# Fitting a helical minibinder to a YutG/PgpA domain

An asparagine stood out at this site, a polar side chain next to a helical stretch of methionine, valine, alanine and leucine. It belonged to the target, a YutG/PgpA domain-containing protein from Ligilactobacillus, here paired with an 81-residue minibinder. All structures and binding effects below were computed, and only experiments could confirm them.

Target sequence: MTNDIYPDQEVWNYIQAELNKRDISLNEIATHAWEHQRQFNNELTIDEAKMAVRKVLSKREVRNAIMVALAIDNLANAHQLPEPLQTIIAEDNPCFGVDEMLAINGIAQLYGSIAVSNFGYLDVHKSNAAKKLDTAQKNGGQIATMLDDCISAIQACAEGYLAHNLSASDME

Starting binder: MPLSRREARLLFFALVDMAREMRRHGFNEHSRQLFRILVELFAHQFKDDRVEELADLIFDPPASDDELDEIARRLYRAIFG

Predicted structure:
Amino acid sequence: MTNDIYPDQEVWNYIQAELNKRDISLNEIATHAWEHQRQFNNELTIDEAKMAVRKVLSKREVRNAIMVALAIDNLANAHQLPEPLQTIIAEDNPCFGVDEMLAINGIAQLYGSIAVSNFGYLDVHKSNAAKKLDTAQKNGGQIATMLDDCISAIQACAEGYLAHNLSASDME
Amino acid sequence: MPLSRREARLLFFALVDMAREMRRHGFNEHSRQLFRILVELFAHQFKDDRVEELADLIFDPPASDDELDEIARRLYRAIFG
Repeated sequence: MTNDIYPDQEVWNYIQAELNKRDISLNEIATHAWEHQRQFNNELTIDEAKMAVRKVLSKREVRNAIMVALAIDNLANAHQLPEPLQTIIAEDNPCFGVDEMLAINGIAQLYGSIAVSNFGYLDVHKSNAAKKLDTAQKNGGQIATMLDDCISAIQACAEGYLAHNLSASDME
Repeated sequence: MPLSRREARLLFFALVDMAREMRRHGFNEHSRQLFRILVELFAHQFKDDRVEELADLIFDPPASDDELDEIARRLYRAIFG
């Protein structure tokens, strides 16, 4: 798509606003990535982790996947999805794996098998920003079924980037 | 409407850009399923006979980026005015 019809800045602003409504910031995602990766590289800085998250989100395919996730979650919150999809998303039903399909195929696989493996670890251990969304939904809060996995996938990609490319040249 | 005008507009651009990626890298089954869900949700929200044209753009995009962009601009104007 040409730059003259794709609203890159408006998409970025919309995603930031929607994450902020859910008390999620990109810096928080970066902090979790930094905390996990510093055990393998004690010279890793938080600014490098923030840059890695920004690099992941600079890809339109990543932002497109997040837009899709937000659309589905927002429709589920409004009870406007067709059945059985409404029930699957609203109850966070794992039997169809729609949320994981978007997170893996839309985001994590862009950064290869290491990012997919990182996502699997984060999905099991939930020591990231996605835990906050998962807990809120389980306590009767806003549906974040699709977005939850996207947050984990973004962190997984940023960690994969940091693990493979620890050079200052990517910060330029 | 279930999606705001702003949300629908941004989703439209996401769908068109994902169609371009499918043309470039080939179609995989998961992307096809996801796009089908989104096109159906998008079409149900808008009272516009252009749902078939949007589906055609997404699932059978033209080979040329310029042609894809031209069709997308025409559909955007027709749907959102």

That asparagine, target Asn64, formed a hydrogen bond with Asp17 on the binder's first helix, while binder Ala14 and Met18 rested against it. The binder's second helix covered hydrophobic surface that included target Ile72, Leu75, Leu85 and Met101. Each mutant was made from the best design so far, called the reference, and compared with it. Replacements always refer to the binder.

## 1. Pro2→Lys + Asn28→Gln + His30→Ala

With Pro2→Lys + Asn28→Gln + His30→Ala, predicted affinity fell sharply, and the binder could not be placed reliably. Binder Pro2 had lain against target Leu75 and Gln80, and binder His30 against target Met101, whereas position 28 had no steady partner. Losing either contact might have mattered, but the effects could not be separated. The starting design remained the reference.

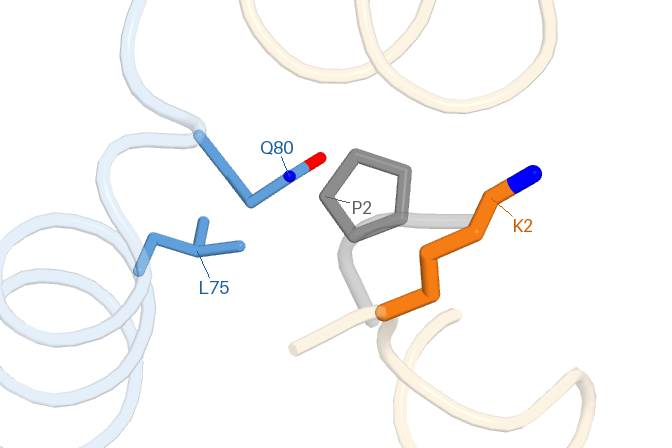
Pro2→Lys beside target Leu75 and Gln80, with the old side chain in gray, the new one in orange and target residues in blue. Dashes in these pictures mark polar contacts in a single prediction; the description keeps to bonds found in a majority of the models.

## 2. Ala14→Val

The Ala14→Val mutant ranked better and became the reference. Alanine had touched target Asn64, and valine reached target Met67 as well. Nearby, binder Leu10 picked up target Val11, and binder Met18 met target Val68. The added methyl groups probably filled a little spare room beneath the first helix.

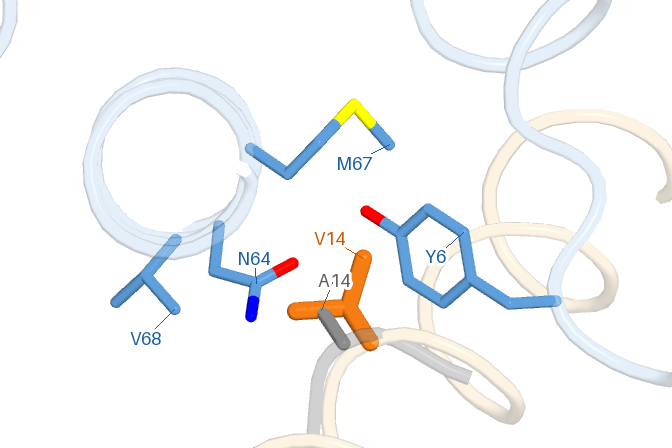
Ala14→Val among target Tyr6, Asn64, Met67 and Val68.

## 3. Val14→Phe

Val14→Phe made a far poorer predicted binder and was dropped. Valine had fitted against target Asn64 and Met67, but with phenylalanine no dependable arrangement of the complex emerged. Most likely, a space that accepted a small branched side chain was too shallow for an aromatic ring.

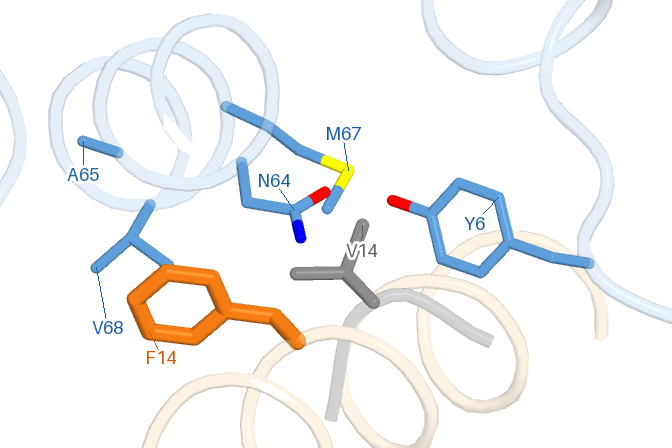
Val14→Phe with target Tyr6, Asn64, Ala65, Met67 and Val68.

## 4. Leu3→Ile + Glu7→Tyr + Arg20→Lys

After Leu3→Ile + Glu7→Tyr + Arg20→Lys, predicted binding was weaker, so the reference stood. Binder Glu7 had hydrogen-bonded to target Tyr14 and Asn74. The new tyrosine gave up those bonds, lay across target Tyr14, Met67, Leu70 and Ala71, and bonded to the target backbone at Met67 and Ala71.

Binder Ile3 kept target Leu75 but lost Ala71, binder Arg6 left target Tyr14, and position 20 stayed out of contact. The tyrosine's broader footprint did not translate into a better design, although any of the replacements could have been responsible.

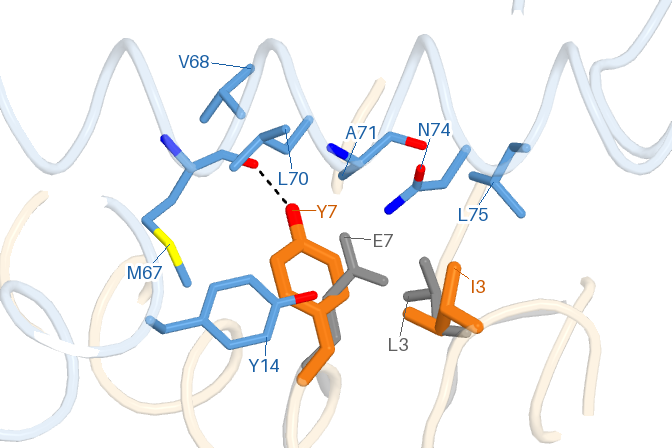
Glu7→Tyr + Leu3→Ile facing target Tyr14, Met67, Leu70, Ala71, Asn74 and Leu75.

## 5. Leu3→Arg + Leu11→Met + Val14→Ala

The combination Leu3→Arg + Leu11→Met + Val14→Ala was predicted to be very harmful and was discarded. Its position on the target was uncertain, leaving only the old contacts as a guide. Binder Leu3 had covered target Ala71 and Leu75, and binder Leu11 had shared that alanine. A charged arginine would plausibly suit this nonpolar patch badly, but the mutant also altered position 11 and undid the earlier valine.

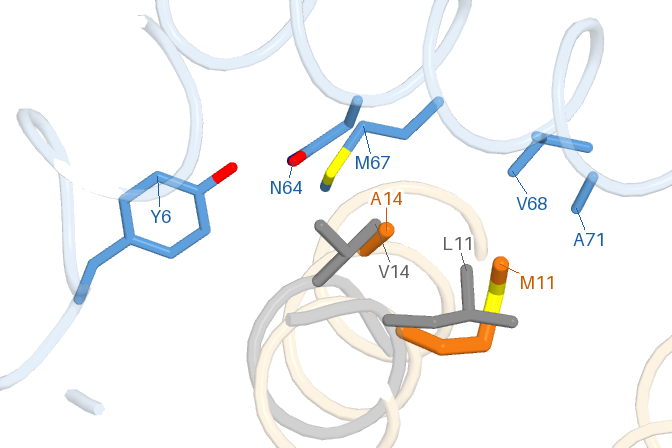
Val14→Ala + Leu11→Met near target Asn64, Met67, Val68 and Ala71.

## 6. Leu11→Phe + Glu21→Ser + Leu41→Ile

With Leu11→Phe + Glu21→Ser + Leu41→Ile, predicted affinity rose, and all three were carried forward. Binder Phe11 spanned target Val68 and Ala71, where leucine had reached only the alanine. Binder Ser21 made no steady contact, but it removed a negative charge close to target Glu61. Binder position 41 moved from target Leu75 and Pro82 to Ile72, Leu81 and Leu85.

Both fuller hydrophobic packing and relief of repulsion could explain the gain, which came despite the loss of the hydrogen bond between binder Glu7 and target Asn74.

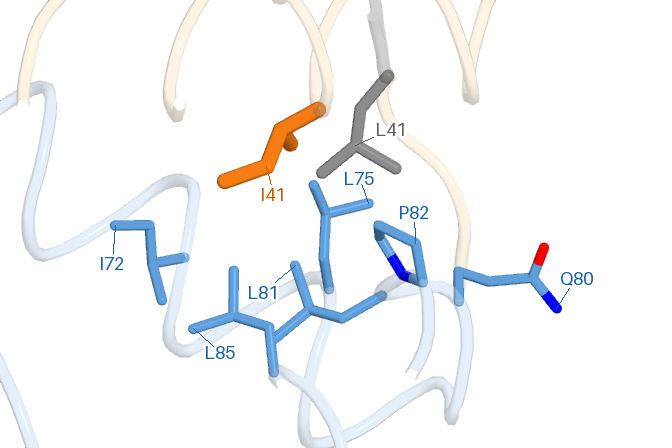
Leu41→Ile among target Ile72, Leu75, Leu81, Pro82 and Leu85.

## 7. Pro2→Ala

On its own, Pro2→Ala was predicted to be harmless, with no advantage over the reference, and was not kept. Proline had only grazed target Leu75, Ala78 and Gln80, and alanine brushed the latter two. The ring apparently contributed little in this design.

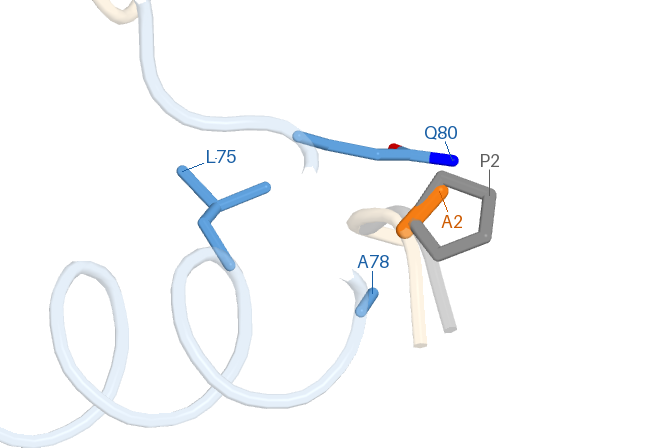
Pro2→Ala beside target Leu75, Ala78 and Gln80.

## 8. Met1→Ser + His44→Tyr

Met1→Ser + His44→Tyr gave a better predicted binder, which became the reference. Binder His44 had rested on target Pro82, and tyrosine extended the contact to target Gln80. Binder Ser1 lost the methionine's faint contact with target Asn74 and Ala78. Aromatic rings often stack well on proline, so the tyrosine offered a plausible explanation, though it was never tested alone.

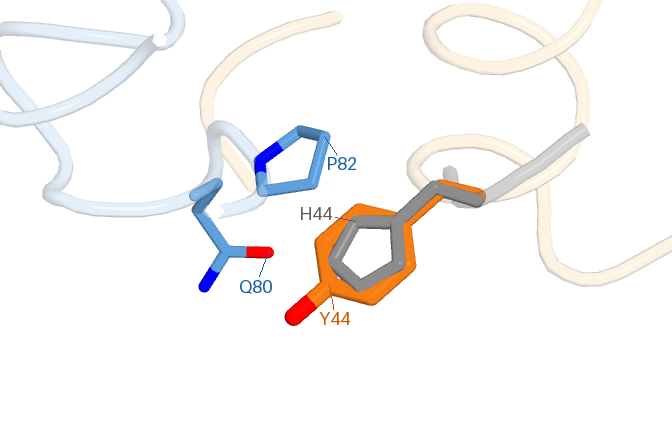
His44→Tyr next to target Gln80 and Pro82.

## 9. Phe13→Ile + Met18→Leu + Phe42→Met

For Phe13→Ile + Met18→Leu + Phe42→Met, predicted binding was stronger, and the set was retained. Binder Met18 had merely skimmed target Asn64 and Val68, whereas leucine settled against both and against target Ala65. Binder Ile13 kept target Pro7 and exchanged target Ile5 for Tyr6. Position 42 had no steady target contact before or after.

The whole binder also shifted. Its Phe11 reached target Ile72, its Leu15 met target Val68, and its Ser21 hydrogen-bonded to target Glu61, while its Asp17 lost a salt bridge to target Arg60. The benefit may have come from this reseating as much as from any single side chain.

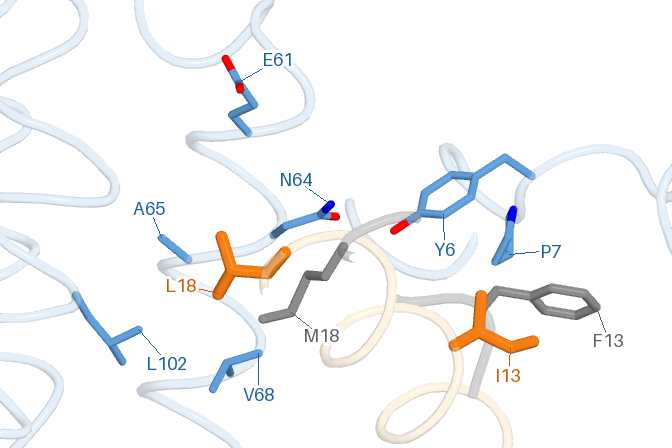
Met18→Leu + Phe13→Ile with target Tyr6, Pro7, Glu61, Asn64, Ala65 and Val68.

## 10. Val14→Ala + His30→Ser

The pair Val14→Ala + His30→Ser was predicted to be helpful and passed into the reference. Binder Ser30 preserved the histidine's contact with target Met101 and its hydrogen bond to target Asn105, using less bulk. Binder Ala14 now touched both target Asn64 and Met67, which had earlier taken a valine, so perhaps the shifted helix no longer needed the extra reach.

Elsewhere, binder Pro2 gained target Asn74, while binder Leu18 lost target Val68 and binder His25 lost a hydrogen bond to target Glu61. These contacts did not clearly explain the improvement.

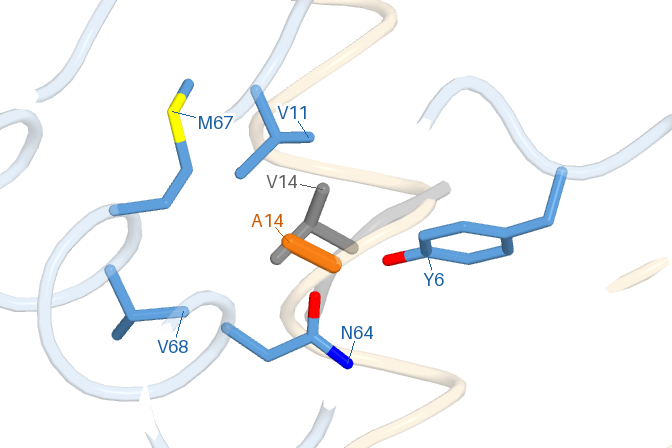
Val14→Ala among target Tyr6, Val11, Asn64, Met67 and Val68.

## 11. Phe27→Val

The single replacement Phe27→Val ranked far worse and was rejected. From the loop between the first two helices, binder Phe27 had lain against target Asn105 and Gln109. With valine there, the complex had no well-defined geometry. The short side chain probably could not reach those residues, and the ring may also have braced the loop.

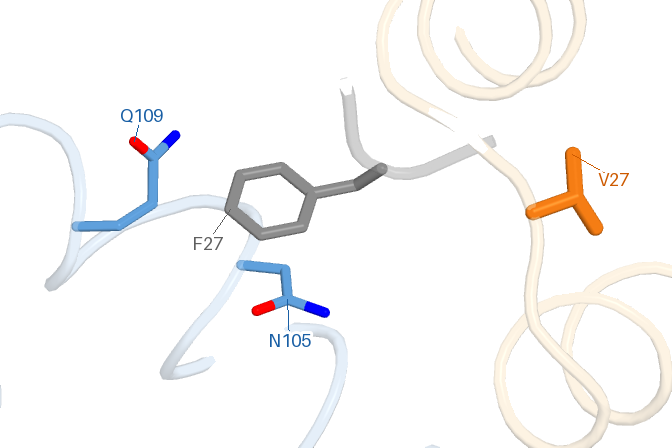
Phe27→Val, laid onto the earlier design's pose, beside target Asn105 and Gln109.

## 12. Phe12→His + Phe27→Val + Gln45→Leu

Phe12→His + Phe27→Val + Gln45→Leu made predicted binding much weaker, with no trustworthy placement, and the reference stayed. Binder Phe12 had lacked a steady target partner. Binder Gln45 had hydrogen-bonded to the backbone of target Gln80, which a leucine side chain cannot do. Since Phe27→Val alone had been enough for a large drop, little could be learned about its companions.

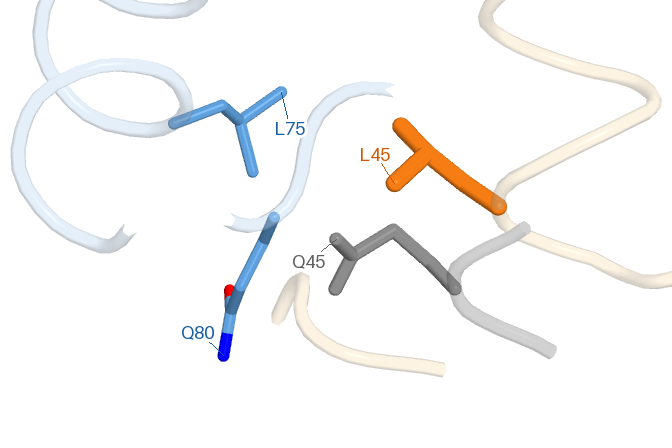
Gln45→Leu near target Leu75 and Gln80.

## 13. Glu40→Gln

Glu40→Gln left predicted affinity essentially unchanged and was not adopted. Both side chains made only glancing contact with target Pro82, suggesting that the charge at this peripheral position mattered little.

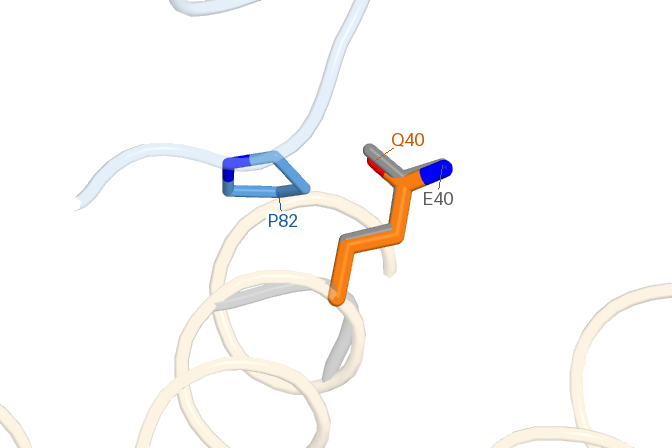
Glu40→Gln beside target Pro82.

## 14. Leu3→Arg + Ile13→Val + Tyr44→Phe

The Leu3→Arg + Ile13→Val + Tyr44→Phe mutant was a much poorer predicted binder and was set aside. It found no convincing seat on the target. In the reference, binder Leu3 had covered target Ala71 and Leu75, binder Ile13 had met target Tyr6 and Pro7, and binder Tyr44 had lain along target Gln80, Leu81 and Pro82.

Arginine was the most drastic chemical change, and both mutants carrying it at position 3 fared badly. That made it a suspect, although neither isolated it.

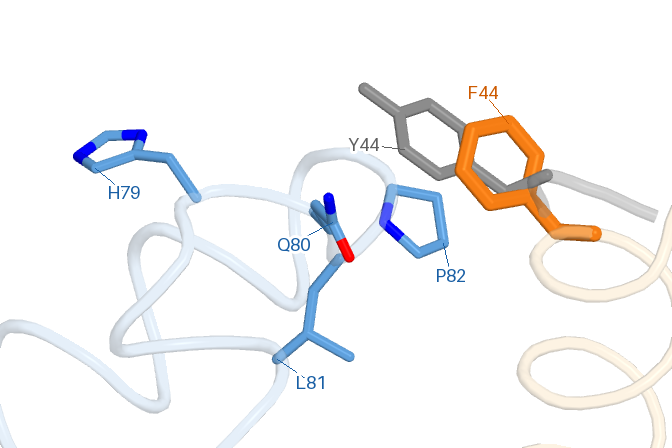
Tyr44→Phe along target His79, Gln80, Leu81 and Pro82.

## 15. Pro2→Ala + Arg36→Ser

Pro2→Ala + Arg36→Ser ranked about level with the reference, which was kept. Binder Pro2 had by now been resting on target Asn74, Leu75, Ala78 and Gln80. Alanine held the first two and hydrogen-bonded through its backbone to target Gln80, possibly an even trade. Neither residue at binder position 36 steadily engaged the target.

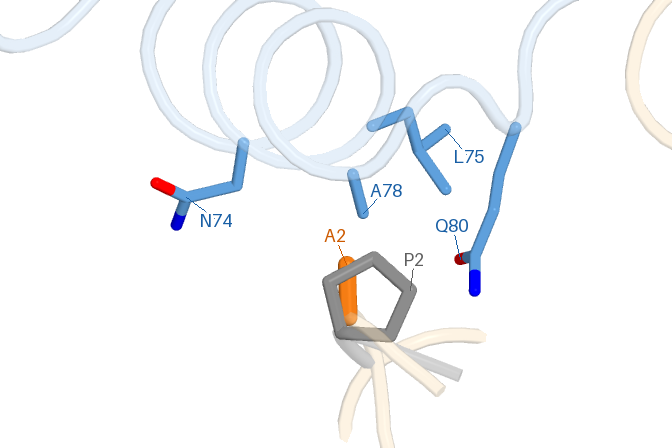
Pro2→Ala with target Asn74, Leu75, Ala78 and Gln80.

## 16. Ala14→Thr + Phe27→Tyr + Ile41→Val

Together, Ala14→Thr + Phe27→Tyr + Ile41→Val were predicted to be neutral and were not carried forward. Binder Thr14 added target Val11 to its partners, and binder Tyr27 stayed against target Asn105 and Gln109, consistent with a need for a ring there. Binder Val41 only brushed target Leu75, Leu81 and Leu85, where isoleucine had made full contact. Small gains and losses may have cancelled.

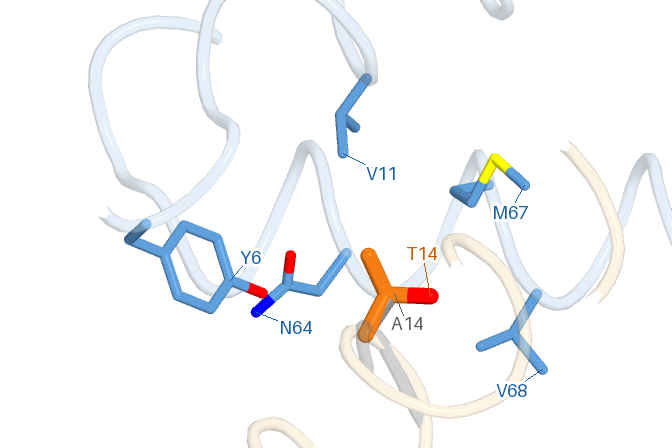
Ala14→Thr among target Tyr6, Val11, Asn64, Met67 and Val68.

## 17. Glu7→Asp + Leu18→Arg + Glu40→Ala

With Glu7→Asp + Leu18→Arg + Glu40→Ala, predicted affinity fell steeply, and the reference stood. No reliable complex was obtained. Binder Leu18 had sat against target Asn64 and Ala65, where a long, charged arginine might have been hard to accommodate. Shortening binder Glu7 could also have cost its contact with target Tyr14, while binder Glu40 had scarcely reached target Pro82. No single cause could be assigned.

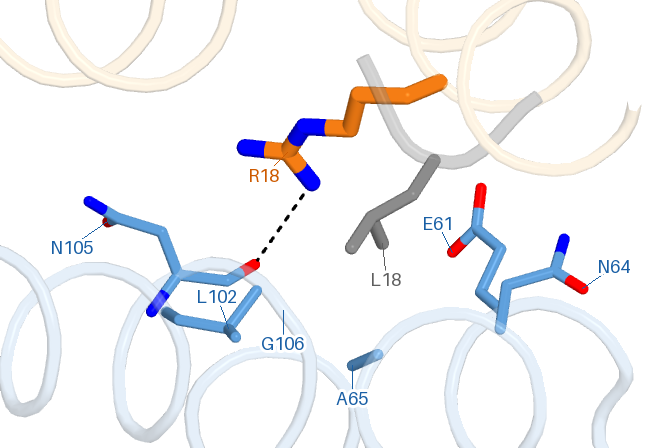
Leu18→Arg facing target Glu61, Asn64, Ala65, Leu102, Asn105 and Gly106.

## The final design and what the target favored

The best design overall was mutant 10, which ranked far better than the start and had a confidently predicted interface. It carried Met1→Ser + Leu11→Phe + Phe13→Ile + Met18→Leu + Glu21→Ser + His30→Ser + Leu41→Ile + Phe42→Met + His44→Tyr, with position 14 back at alanine.

Final binder: SPLSRREARLFFIALVDLARSMRRHGFNESSRQLFRILVEIMAYQFKDDRVEELADLIFDPPASDDELDEIARRLYRAIFG

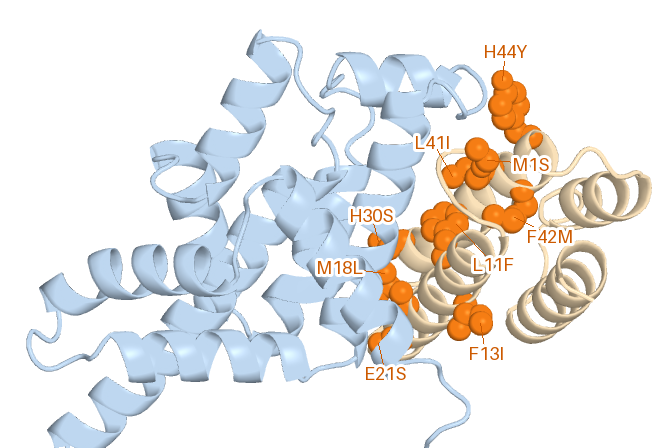
The whole final complex, with the target in pale blue, the binder in pale orange and side chains that differ from the start as orange spheres.

The predictions favored a hydrophobic binder face of Leu3, Phe11, Leu15 and Leu18 along the target helix from Asn64 to Leu75, with binder Ile13 against target Tyr6 and Pro7. Binder position 14 needed a small side chain, with alanine, valine or threonine accommodated depending on the surroundings. Binder Ile41 suited the leucine cluster at target positions 75, 81 and 85. Aromatic rings flanked this core, with binder Phe27 or Tyr27 against target Asn105 and Gln109, and binder Tyr44 against target Pro82.

The favored design also paired polar groups: binder Arg6 with target Glu10, binder Asp17 with target Asn64, binder Ser21 with target Glu61, binder Ser30 with target Asn105, and binder Gln45 with the backbone of target Gln80. None of these was tested alone. Binder positions 2, 36 and 40 tolerated alanine, serine and glutamine, respectively.

The predictions argued most clearly against a bulky ring at binder position 14 and against trading the ring at 27 for a short side chain. More tentatively, because the evidence came from combined replacements, they disfavored arginine at binder positions 3 and 18 and an acidic side chain facing target Glu61.